Substitutions in a minibinder against an NlpC/P60 domain

The binder covered a surface made of loops, short strands and a stretch of helix on an NlpC/P60 domain-containing protein from Pseudomonadales. This surface mixed hydrophobic side chains with charged groups and exposed backbone, and the 78-residue helical binder met it mainly through its first two helices. All structures and binding effects described here came from computation rather than measurement.

Target sequence: MAQAYNPDHAIAAARRFVGCKWRHRGRTRFGIDCIGLLVKAMQAGGILMRDRVDYGREPWNDGLQKELFAHFGEPVTHPPKAGDVALIHLPDNPAPSHIGLIGELDGRLTLIHSASELNVCEHGLTDDWLSCIVARYRP

Starting binder sequence: MTLKERLILHALEARIRNFRRRAALAPPGDPDIQMFLDSVVEAASNVYAPRKIARLLGVSERTVRRRMRKQGIEPKFQ

Each mutant was built on the working design, the best one up to that point, and compared with it.

1. Leu7Tyr was expected to hurt binding badly. In the binder's first helix, Leu7 had rested against target Pro91, Asp128 and Trp129. The tyrosine mutant could not be placed reliably on the target, perhaps because the ring was too large for that space.

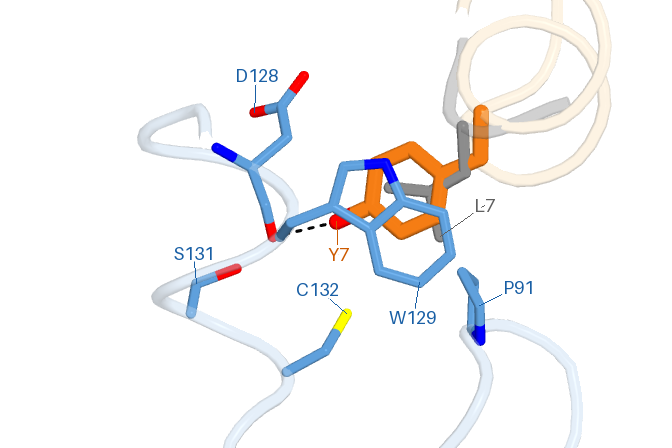
Leu7Tyr near target Pro91, Asp128 and Trp129, with the old side chain gray, the new one orange and target residues blue. Dashes in these pictures mark polar contacts in a single prediction; the text goes by what most predictions agree on, which may be fewer bonds.

2. Lys4Val with Arg6Asn was also expected to hurt severely. Both first-helix residues had formed salt bridges, Lys4 with target Asp92 and Glu117, and Arg6 with target Asp128. No dependable binding arrangement emerged. Removing both positive charges beside these acids was a plausible cause, though neither substitution was tried alone.

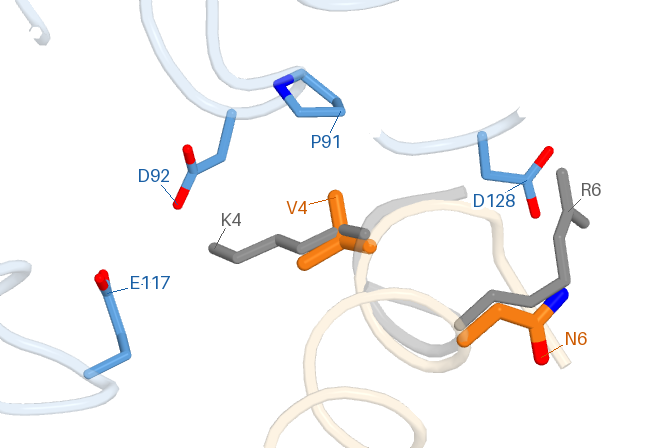
Lys4Val and Arg6Asn with target Pro91, Asp92, Glu117 and Asp128.

3. Leu3Lys and Asn18Thr together were expected to help, and both entered the working design. Near the start of helix 1, Lys3 kept leucine's contact with target Pro91 and traded packing on Asp128 for a hydrogen bond to Ser131. Lysine's hydrocarbon stem and polar tip can serve both roles. Binder position 18 only grazed target Val18 before and after, but the pair's effects were not separated.

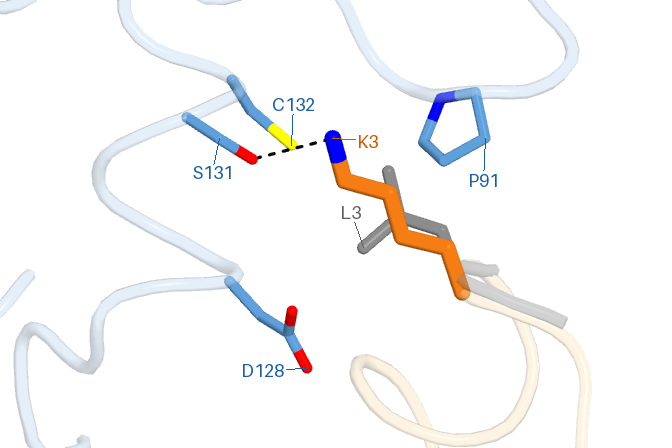
Leu3Lys with target Pro91, Asp128, Ser131 and Cys132.

4. Combining Arg6Lys, Leu7Glu and Met35Arg was expected to hurt greatly. The original residues had engaged target Asp128, the Pro91/Trp129 patch and, from helix 2, Phe30, respectively. The mutant's position on the target was too uncertain to interpret. Glu7 was a reasonable suspect, since it would put a negative charge on a largely hydrophobic patch beside target Asp128.

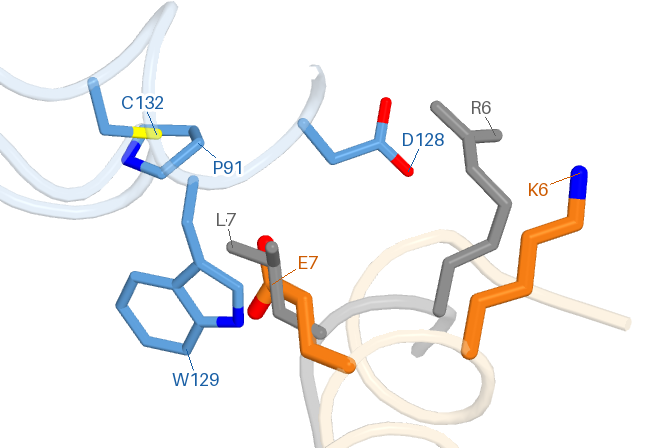
Leu7Glu and Arg6Lys with target Pro91, Asp128, Trp129 and Cys132.

5. Lys4Arg, His10Glu and Lys52Arg were expected to help a great deal, and all were carried forward. Arg4 kept the salt bridge to target Glu117, while adding packing on Leu90 and hydrogen bonds to Asn93 and the Pro91 backbone, as its broad guanidinium group allows. Further along helix 1, Glu10 gave up histidine's contacts with target His123, Gly124 and Trp129 and hydrogen-bonded to Thr126, despite lying near the like-charged Asp128. Position 52, in helix 3, stayed off the interface. The binder also shifted, bringing Leu7 against target Cys132, so no single substitution could take the credit.

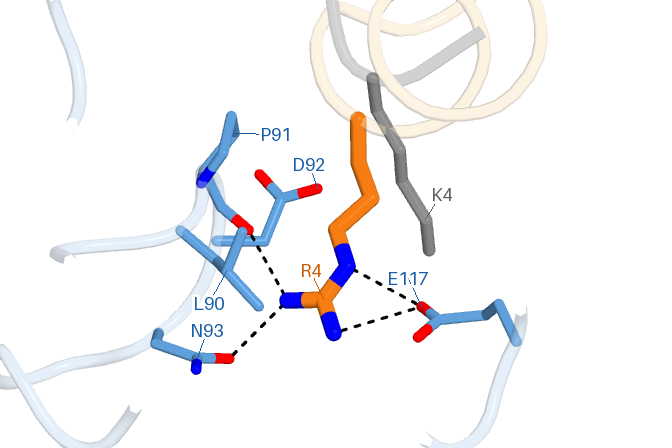
Lys4Arg with target Leu90, Pro91, Asp92, Asn93 and Glu117.

6. On its own, Arg15Leu was expected to help, and it joined the working design. This first-helix arginine had lain against target Cys121 and His123, whereas leucine touched only Cys121. A compact nonpolar side chain may have suited that strand better. As the binder shifted, Lys3 regained its hydrogen bond to target Ser131 and Arg6 its salt bridge to target Asp128, both lost in mutant 5, while Arg22 bonded to the target's Val18 backbone.

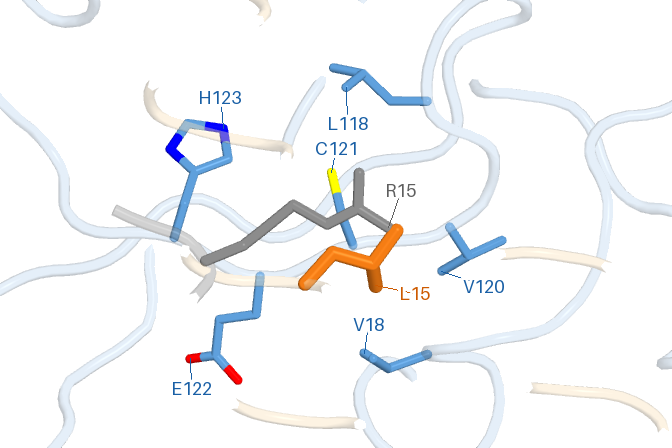
Arg15Leu with target Val18, Leu118, Cys121 and His123.

7. Lys3Leu with Met35Ile left expected binding about the same and was not adopted. Leu3 exchanged the hydrogen bond to target Ser131 for packing on Asp128, while Ile35 left target Phe30 and only brushed Gly19 and Cys20. Neither lost contact seemed essential in this setting.

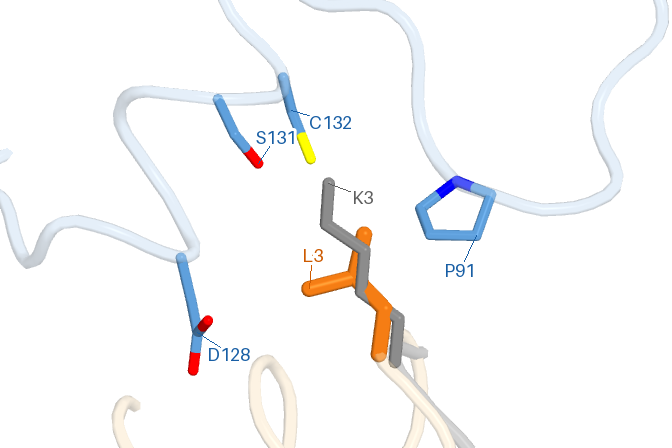
Lys3Leu with target Pro91, Asp128, Ser131 and Cys132.

8. Phe36Leu was expected to hurt. From helix 2, the phenylalanine had lain on target Gly19, but leucine made no lasting contact, and the Arg6 salt bridge to target Asp128 also disappeared. Glycine leaves its backbone exposed, and a flat ring probably covered it better than a shorter, branched side chain.

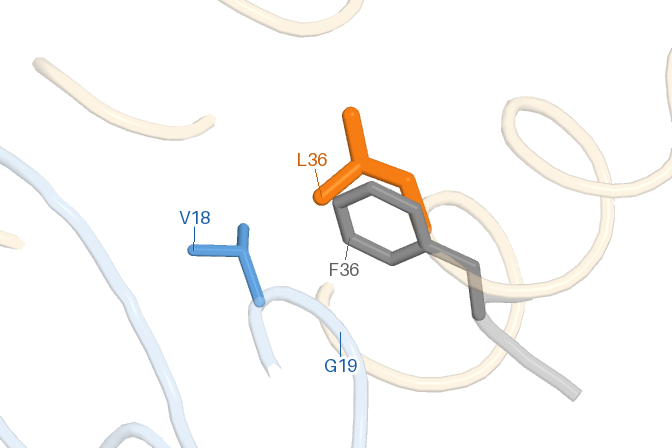
Phe36Leu with target Val18 and Gly19.

9. For Arg62Ser with Arg69Lys, the expected effect was roughly neutral, so the working design stood. Both positions lay in helix 4 and had no persistent target contact before or after, which fitted the result.

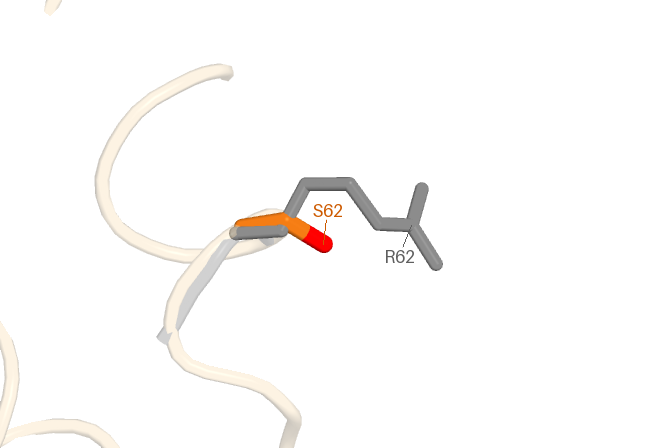
Arg62Ser, with no target residue close enough to be drawn.

10. Leu7Pro was expected to hurt. Proline still touched target Asp128 and Trp129 but lost Pro91 and Cys132. Nearby, binder Arg4 let go of target Pro91 and Asn93 and paired with Asp92 instead. Proline lacks the amide hydrogen that a helix uses, so local distortion may have added to the cost of reduced packing.

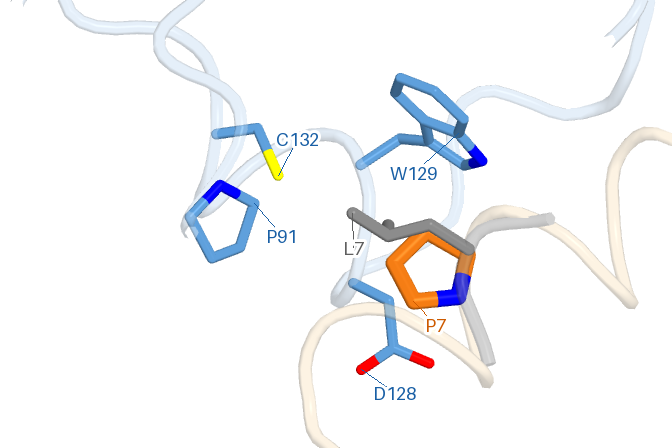
Leu7Pro with target Pro91, Asp128, Trp129 and Cys132.

11. Leu7Ile plus Asn46Pro made little difference to expected binding and was set aside. Isoleucine retained target Pro91, Asp128 and Trp129, losing only Cys132, which suggested that a similarly sized aliphatic residue could do leucine's job. In helix 2, Asn46 had merely skimmed target Glu117, and proline made no steady contact.

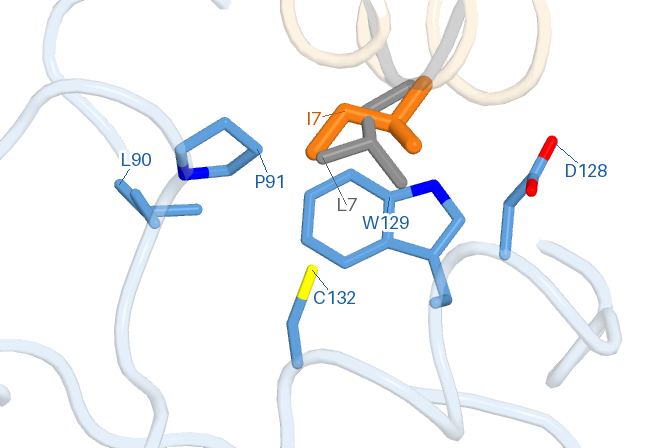
Leu7Ile with target Leu90, Pro91, Asp128, Trp129 and Cys132.

12. Phe36His and Ser39Gly, both in helix 2, were expected to hurt heavily. His36 sat on target Val18 rather than Gly19. Ser39 had hydrogen-bonded to target Asn119 and the Gly19 backbone, which glycine hardly reached. Losing both the ring contact and the hydroxyl probably loosened this helix's hold, and glycine also tends to destabilize helices.

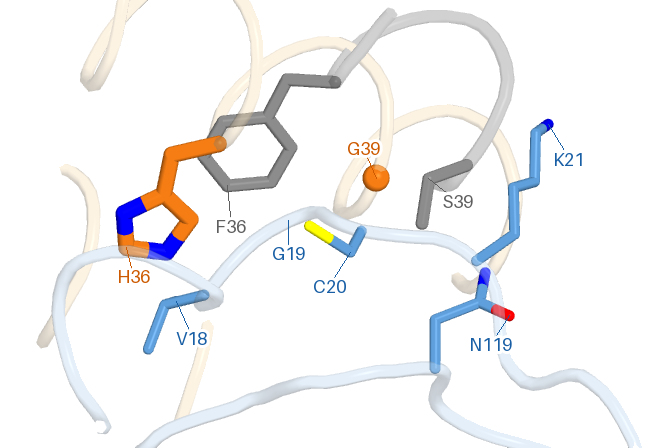
Ser39Gly and Phe36His with target Val18, Gly19 and Asn119.

13. The set Glu10Met, Leu12Ile and Ser39Leu was expected to hurt by a wide margin. In helix 1, Met10 touched target Thr126 without the hydrogen bond, and Ile12 made firmer contact with target Leu118. Leu39 replaced serine's hydrogen bonds with packing on target Cys20 and Lys21, and binder Asp32 lost its salt bridge to target Arg29. The bulkier residue may have displaced helix 2, although its share of the damage was unknown.

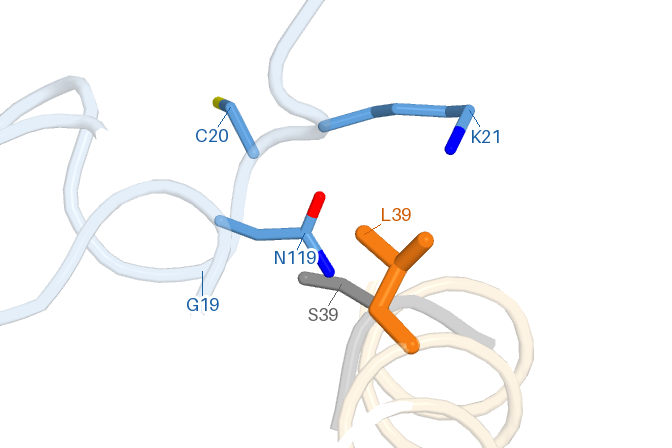
Ser39Leu with target Gly19, Cys20, Lys21 and Asn119.

14. Lys3Pro, Leu12Lys and Leu15Tyr, all in helix 1, were expected to hurt substantially. Pro3 lost the hydrogen bond to target Ser131, Lys12 leaned on target Leu118, and Tyr15 spread beyond target Cys121 to Val18 and Glu122. The binder moved, breaking its salt bridges to target Asp128 and Arg29. The larger ring may have gained local contact at the expense of the overall fit.

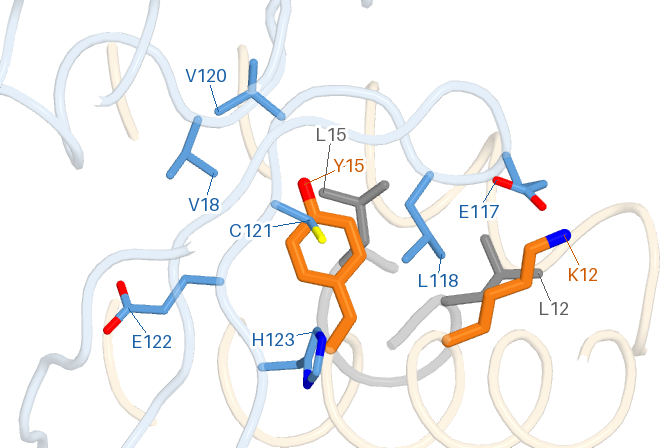
Leu15Tyr and Leu12Lys with target Val18, Leu118, Cys121 and Glu122.

15. Glu10Gln with Leu12Tyr was expected to hurt. Gln10 kept the hydrogen bond to target Thr126 and replaced the charge repulsion with a hydrogen bond to Asp128. Tyr12 packed on target Leu118 and bonded to the Glu117 backbone. These apparent gains did not explain the result. Losses elsewhere might have, as binder Arg4 parted from target Asn93 and binder Glu42 lost its salt bridge to target Lys21.

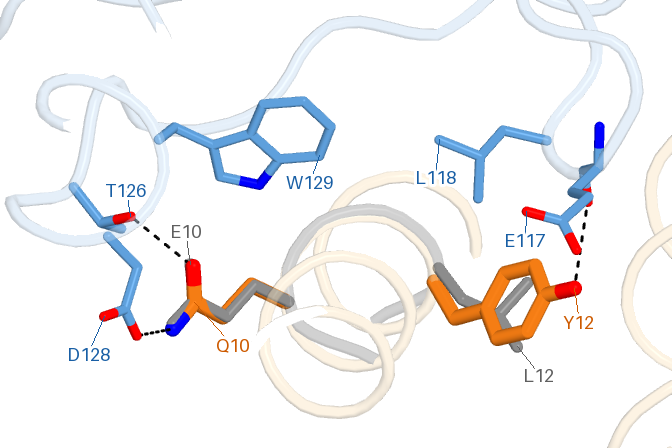
Glu10Gln and Leu12Tyr with target Glu117, Leu118, Thr126 and Asp128.

16. Arg4Met, Leu7Val and Ala14Lys were expected neither to help nor to hurt appreciably, and were not kept. Met4 replaced arginine's polar bonds with packing across target Leu90, Pro91, Asp92 and Glu117. Val7 held target Asp128 and Trp129 but not Pro91 or Cys132, and Lys14 touched target His123 as alanine had. A long side chain at position 4 apparently could manage without a charge, at least in this combination.

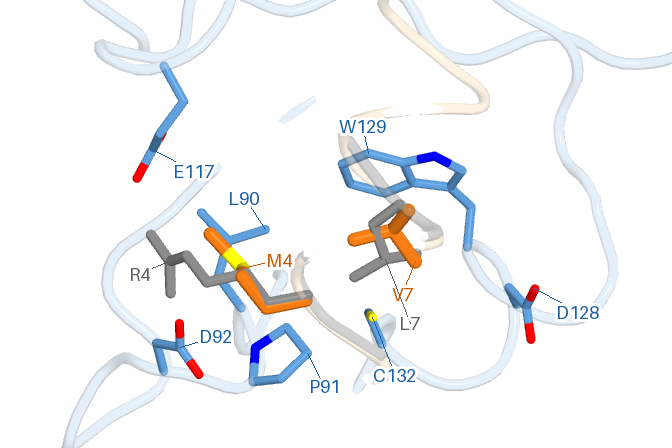
Arg4Met and Leu7Val with target Leu90, Pro91, Glu117 and Trp129.

The best design overall was mutant 6, carrying Leu3Lys, Lys4Arg, His10Glu, Arg15Leu, Asn18Thr and Lys52Arg. It had a confidently modelled interface and was predicted to bind far better than the starting design.

Final binder sequence: MTKRERLILEALEALIRTFRRRAALAPPGDPDIQMFLDSVVEAASNVYAPRRIARLLGVSERTVRRRMRKQGIEPKFQ

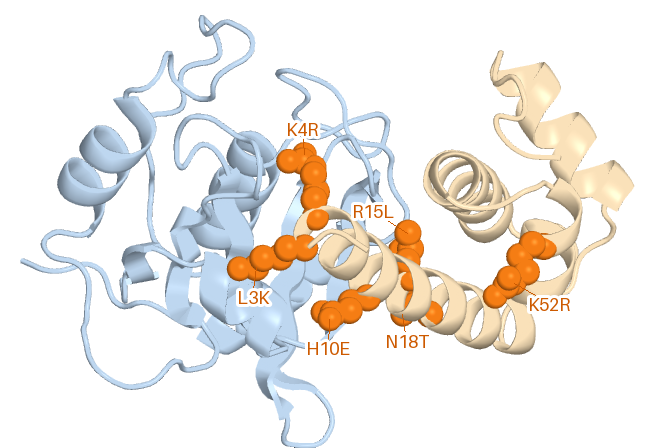
The final complex, with the target pale blue, the binder pale orange and side chains that differ from the start shown as orange spheres.

Along binder helix 1, the predictions favored a long side chain at position 4 against the target's Pro91 loop and Glu117, with arginine in the best design and methionine tolerated. Position 7 suited a moderate aliphatic residue against target Trp129, and position 15 favored leucine over arginine on target Cys121. The best design also kept Arg6 beside target Asp128 and Glu10 bonded to target Thr126, though neither was tested alone.

On helix 2, the predictions favored phenylalanine at position 36 over target Gly19 and a small hydrogen-bonding serine at position 39 beside target Asn119, the latter judged only from combined substitutions. They argued against tyrosine or proline at position 7 and leucine at position 36, and less conclusively against a charge at position 7 or bulky replacements at positions 12 and 15. Extra local contacts were a poor guide when hydrogen bonds and salt bridges elsewhere were lost.